Mutating a nanobody against the chaperone SycN

Our target was SycN, a type III secretion chaperone from Verrucomicrobiota.

Here is the target sequence we used: MTDEIQTFGENIGIPGLAFNKHGVIHLSIENVGELFFETNENHLLIYLLKDYAHDTDSLLWKALNLSHTTTFDFNRLFNPILTENNFLGFLFRFNKNDLQLPDIYKALDQLKELHDLCKIP

And here is the starting nanobody: QVQLQESGGGLVQPGGSLRLSCAASGSVGLILANGWYRQAPGKQRELVAAILYRGSTNYADSVKGRFTISRDNAKNTVYLQMNSLKPEDTAVYYCTALLSDSKFLYWGQGTQVTVSS

Every structure and every effect on binding that I describe was computed, so take each as a presumably reasonable guess and not as a measurement.

We began with N58I, in the binder's CDR2. In terms of binding the target, this mutation was predicted to make the binder far inferior to the reference, by which I mean the best design so far. The asparagine had rested against the target's W61, and with isoleucine the nanobody could not be placed reliably. That contact alone does not explain so large a loss.

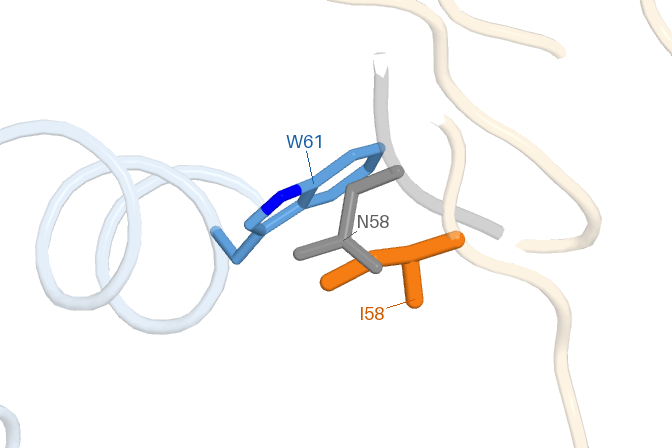
Binder mutation N58I beside target W61, with the old side chain in gray, the new one in orange and the target in blue. Here and below, any dashes link polar atoms that lie close in one sampled model; the text follows the consensus of the predictions, so the two can differ.

Next door, the binder's Y59L change left its predicted affinity about where it was. Tyrosine and leucine both only grazed target W61. Binder L32 picked up target E84 and binder A60 picked up target W61, to no evident benefit, so we kept the starting design.

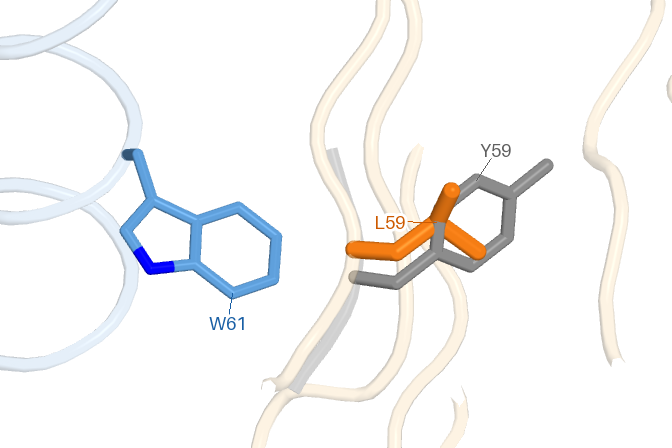
Binder mutation Y59L beside target W61.

Moving to CDR3, the L98G variant showed greatly reduced binding in the prediction. The leucine had only brushed target L60, P80, I81 and L82, yet with glycine no convincing complex formed. Perhaps this side chain filled space or supported the loop in a way its light contacts did not reveal.

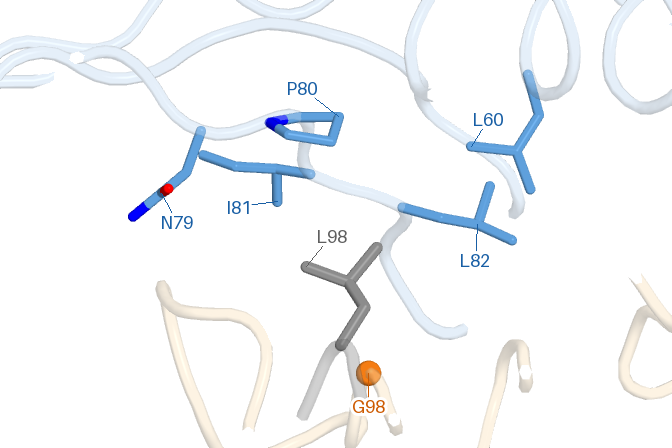
Binder mutation L98G with target L60, N79, P80, I81 and L82.

In the same loop, computed binding strength for the S100Q variant seemed level with the reference. Glutamine lay against target E84 just as serine had, while binder L32 lost touch with target T83. The longer side chain found no new partner, and we left it behind.

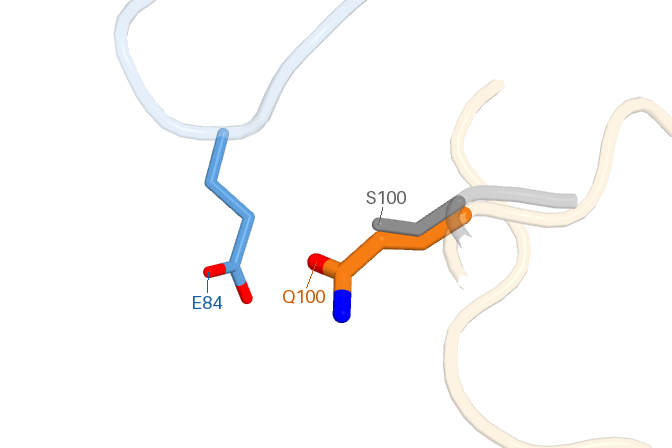
Binder mutation S100Q beside target E84.

Then came L30K, in CDR1. According to the prediction, this variant bound much as the reference did. You might expect a lysine to pair with the target's acidic E84, but it simply leaned on that residue as leucine had, without a salt bridge. The reference stayed.

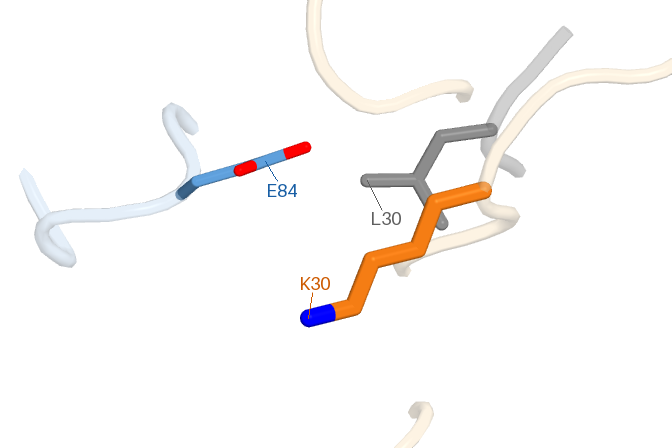
Binder mutation L30K beside target E84.

The next step combined L32F in CDR1, L52I and S56G in CDR2, and L98V in CDR3. Against the reference, this variant lost on predicted affinity. Binder F32 added target E84 to its neighbours L82 and T83, while binder L30 lost E84. Binder I52 kept target D57 and L60, and G56 gave up a faint contact with D57. The shorter V98 only skimmed target L64 and L82. We cannot assign the loss to any one mutation.

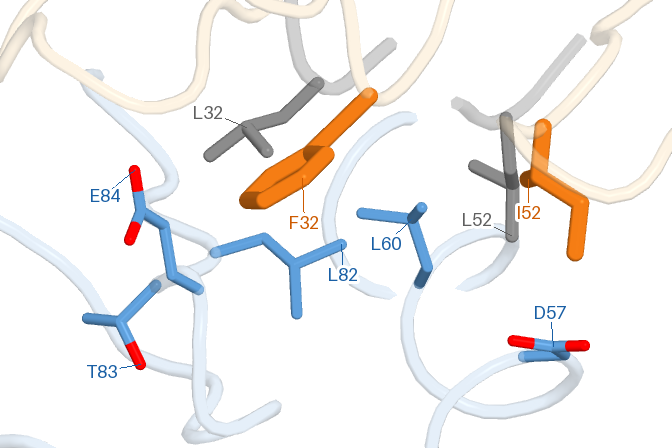
Binder mutations L32F and L52I with target D57, L60, L82, T83 and E84.

Another combination spanned all three loops: L30W, R54I, L98D and F104L. For binding the target, it presumably made the modelled binder far inferior to the reference. Before, binder L30 had met target E84, F104 had met target R93, and R54 had just reached target N86. Afterwards there was no trustworthy arrangement to inspect. A charged aspartate at binder position 98, facing a nonpolar patch, is a plausible culprit, though it was not tested alone.

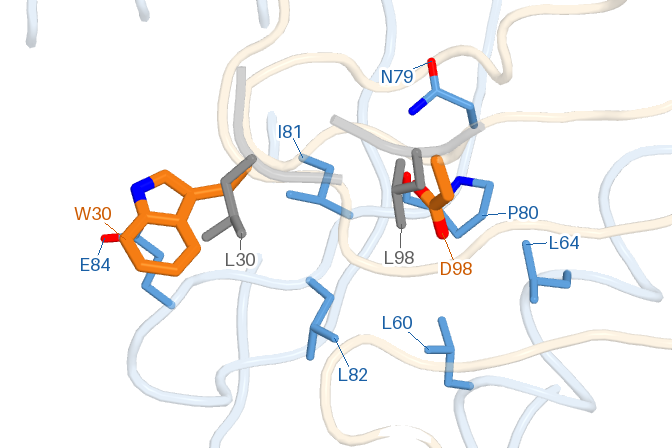
Binder mutations L30W and L98D, laid onto the earlier design's pose, with target L60, L64, N79 to L82, and E84.

Within the binder's CDR3, the single change L98A sharply decreased predicted affinity. As with glycine, leucine's light touch on target L60 and P80 to L82 gave way to an uncertain placement. A methyl group was apparently too little here, and the starting design remained our reference.

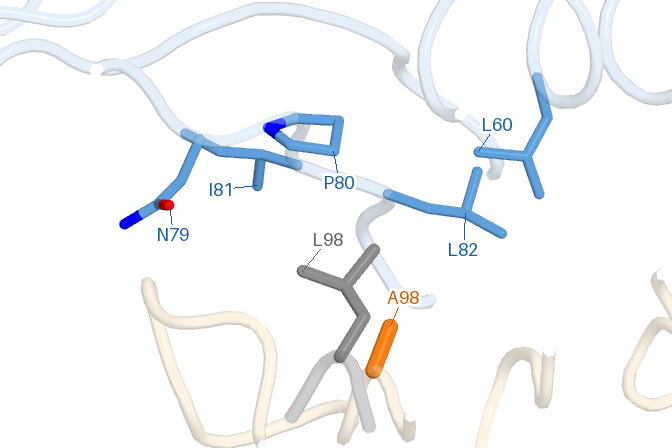
Binder mutation L98A with target L60, N79, P80, I81 and L82.

Back in CDR2, the L52R variant showed improved binding in the prediction. Leucine had sat against target D57 and L60. Arginine kept both, formed a salt bridge with D57, reached target L82 and hydrogen bonded to target N86. It likely suited this mixed surface because its hydrocarbon stem can lie along leucines while its charged tip meets polar partners. Elsewhere, binder L32 gained target E84, and binder K103 gained target L45. This became the reference.

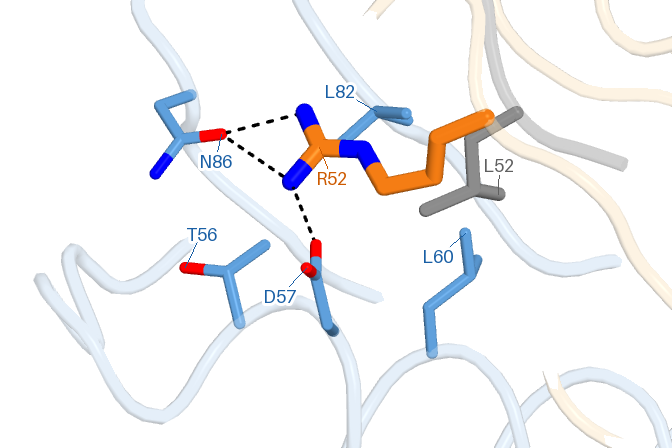
Binder mutation L52R with target T56, D57, L60, L82 and N86.

On that background we tried L32W, R52N, L98I and K103M, across the three loops. Computed binding strength seemed far lower than for the reference, and the binder found no dependable position. The mutations removed the positive charges that had paired binder R52 with target D57 and binder K103 with target E38. They also reshaped the side chains facing target P80 and L82 to E84. Any of these could have mattered, and we kept none.

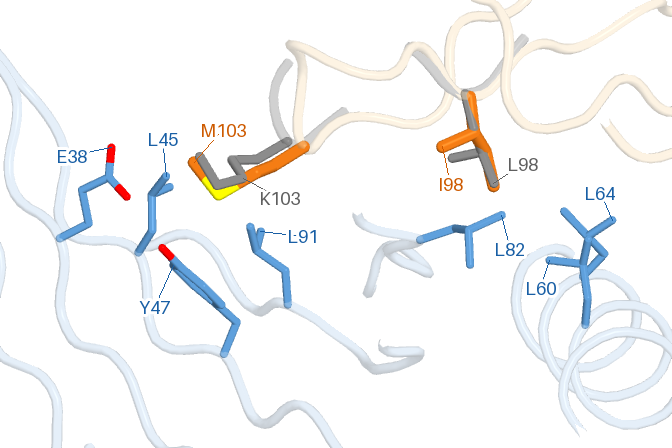
Binder mutations K103M and L98I with target E38, L45, Y47, L60, L64, L82 and L91.

The next step was L98M, in CDR3. According to the prediction, this variant bound the target better than the reference. There, leucine had made firm contact only with target P80, whereas methionine settled against L60, P80, I81 and L82. Its flexible, unbranched chain probably followed this hydrophobic patch more closely. Although binder K103 lost target L45, we carried M98 forward along with R52.

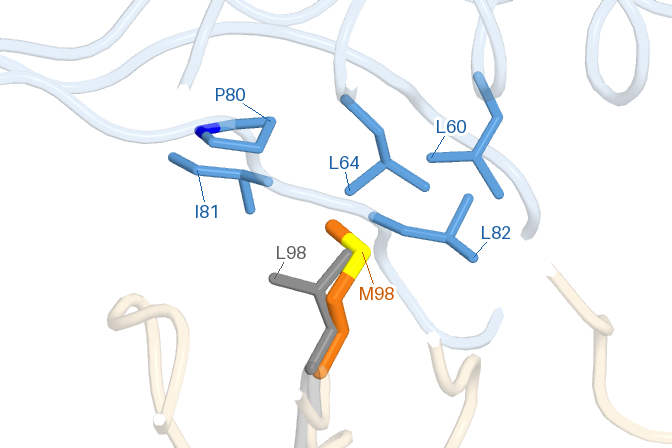
Binder mutation L98M with target L60, L64, P80, I81 and L82.

We then made L30I, R52N, M98A and K103R together. Against the new reference, this variant lost on expected affinity. Binder N52 held target D57 by a hydrogen bond, without arginine's salt bridge or other contacts. Binder A98 had no stable partner, and I30 scarcely reached target E84. There were gains, too: binder R103 kept the salt bridge to target E38 and added a hydrogen bond to target Y47, while binder R54 took up target D57 and N86. Evidently these did not compensate.

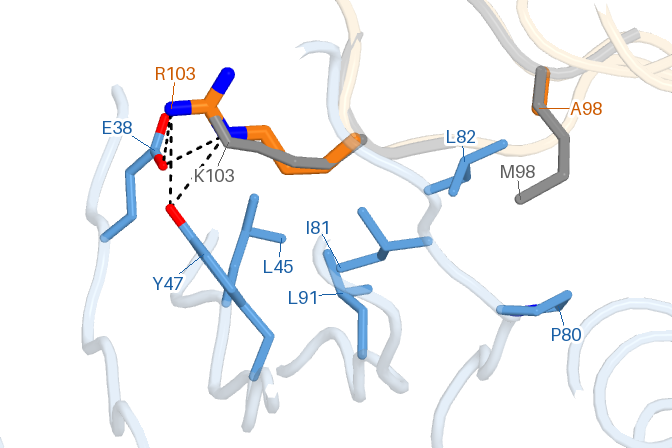
Binder mutations K103R and M98A with target E38, L45, Y47, P80, I81, L82 and L91.

What about M98A by itself? In terms of binding, it was predicted to make the binder inferior to the reference. Alanine let go of target L60, P80, I81 and L82, and a new contact between binder L105 and target L64 did not make up for it. So this mutation alone was enough for a loss, although that did not clear its companions from the previous step. We kept methionine.

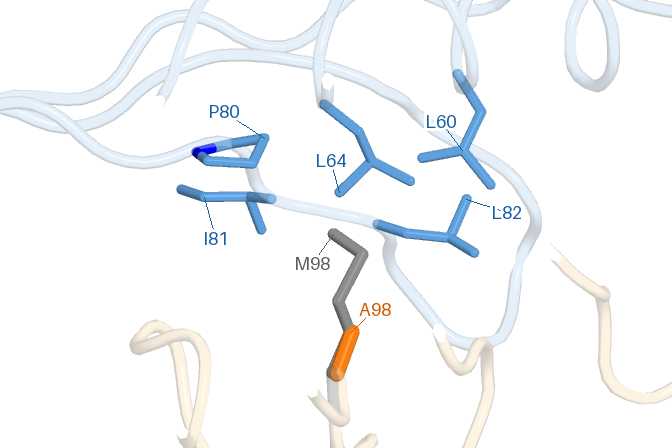
Binder mutation M98A with target L60, L64, P80, I81 and L82.

Next we combined L30I in CDR1, N58W in CDR2, and K103R and L105F in CDR3. Within the binder, these changes increased predicted affinity for the target. Binder W58 kept asparagine's contact with target W61 and extended to N65. Binder F105 kept target N79 and P80 and added L64. Binder R103 retained target E38, Y47 and L91, gained L45 and I81, and exchanged a backbone hydrogen bond with N79 for a hydrogen bond to Y47. Binder I30 loosened its contact with target E84, and target W61 traded binder L47 for binder R52.

The larger side chains plausibly covered more of the target's nonpolar surface, but no single mutation can take the credit. All four went into the reference.

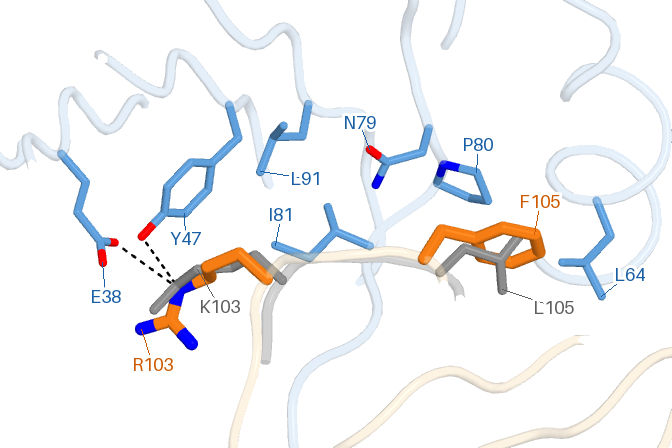
Binder mutations K103R and L105F with target E38, Y47, L64, N79, P80, I81 and L91.

From there, the variant with R52N and W58K in CDR2 and M98A and D101S in CDR3 showed greatly reduced binding in the prediction. Binder N52 again kept only a hydrogen bond to target D57, and A98 again left the hydrophobic patch. Binder K58 touched target S58 and W61 but lost N65, while position 101 had no lasting contact before or after. Among other shifts, binder R54 formed a salt bridge with target D57, and binder F105 lost target N79. The losses at 52 and 98 probably contributed, and the reference stood.

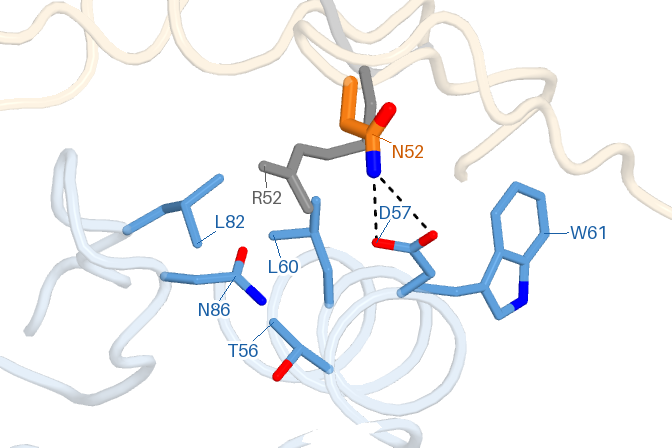
Binder mutation R52N with target T56, D57, L60, W61, L82 and N86.

Another step brought I51F, R52W and W58L in CDR2, with F105D in CDR3. Computed binding strength seemed far lower than for the reference, and no credible complex emerged. Binder I51 had hardly met target W61, but the other three residues had been well engaged. Tryptophan could not supply arginine's charge to target D57, leucine offered target W61 less surface, and aspartate would put a charge near target L64 and P80. These are possible causes that we cannot separate.

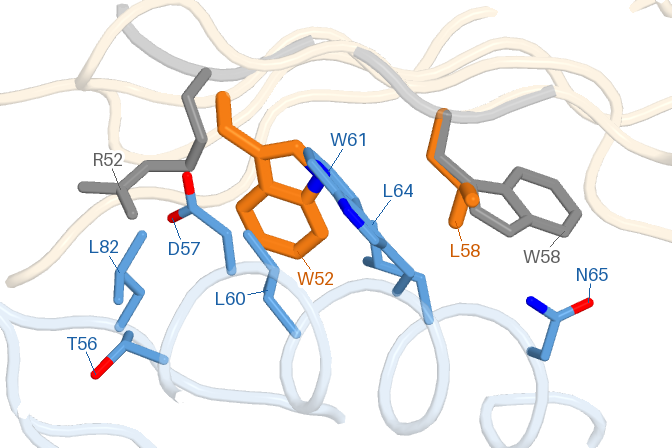
Binder mutations R52W and W58L, laid onto the earlier design's pose, with target T56, D57, L60, W61, L64, N65 and L82.

We also tried L32Y in CDR1, A50K and R52H in CDR2, and R103I in CDR3. Against the reference, this variant lost heavily on predicted affinity, and its position on the target was unresolved. The arginines that had paired with target D57 and E38 were gone. A long, charged lysine replaced the alanine against target W61, and a bulkier tyrosine replaced the leucine along target L82 to E84. Lost charge pairing and crowding are both reasonable suspects.

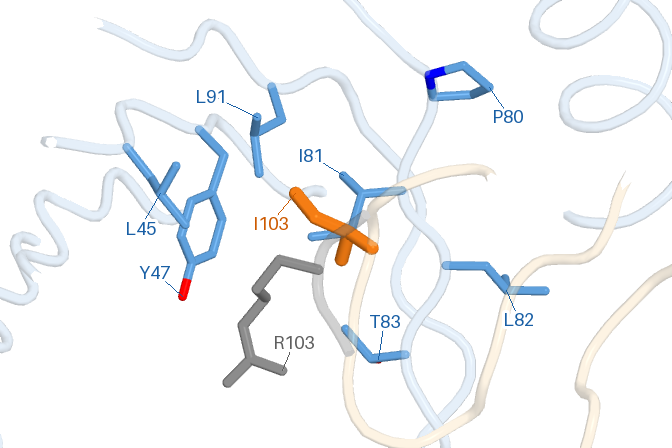
Binder mutation R103I, laid onto the earlier design's pose, with target L45, Y47, P80 to T83, and L91.

That left the design carrying L30I, L52R, N58W, L98M, K103R and L105F as the best overall. It was predicted to bind far better than the starting nanobody, with a confidently modelled interface.

Here is its sequence: QVQLQESGGGLVQPGGSLRLSCAASGSVGIILANGWYRQAPGKQRELVAAIRYRGSTWYADSVKGRFTISRDNAKNTVYLQMNSLKPEDTAVYYCTAMLSDSRFFYWGQGTQVTVSS

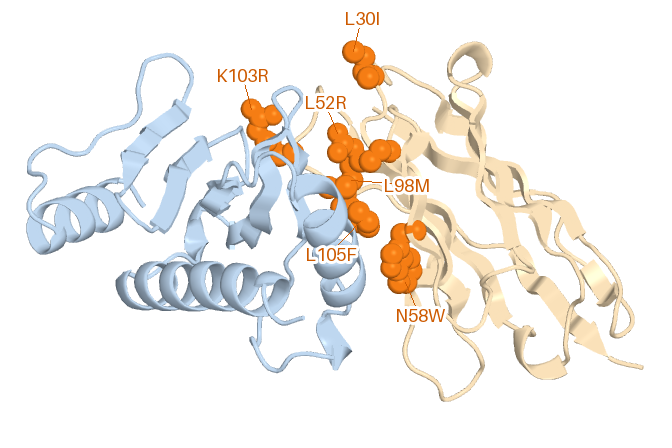
The whole final complex, with the target in pale blue, the binder in pale orange and the side chains that differ from the start as orange spheres.

So what does SycN want from a binder? The predictions most clearly favored two residues, each supported by a single mutation. One was arginine at binder position 52, pairing with target D57 and reaching N86 while lying along L60 and L82. The other was methionine at 98, long and flexible enough to cover target L60 and P80 to L82.

As a group, they also favored tryptophan at binder position 58 against target W61 and N65, phenylalanine at 105 against target L64, N79 and P80, and arginine at 103 for target E38 and Y47. Around these, binder L32 lay along target L82 to E84, the small A50 sat against target W61, and the binder's framework residues Y37, R45 and L47 held target L64, N65 and H68. Binder positions 30, 59 and 100 each tolerated the single mutation tried there.

What the predictions disfavored was glycine or alanine at binder position 98, isoleucine at 58, and every combination that removed R52 or put a charge at 50, 98 or 105. In short, they favored long, positive side chains facing the target's D57 and E38, with well-fitted hydrophobic side chains over its nonpolar surface.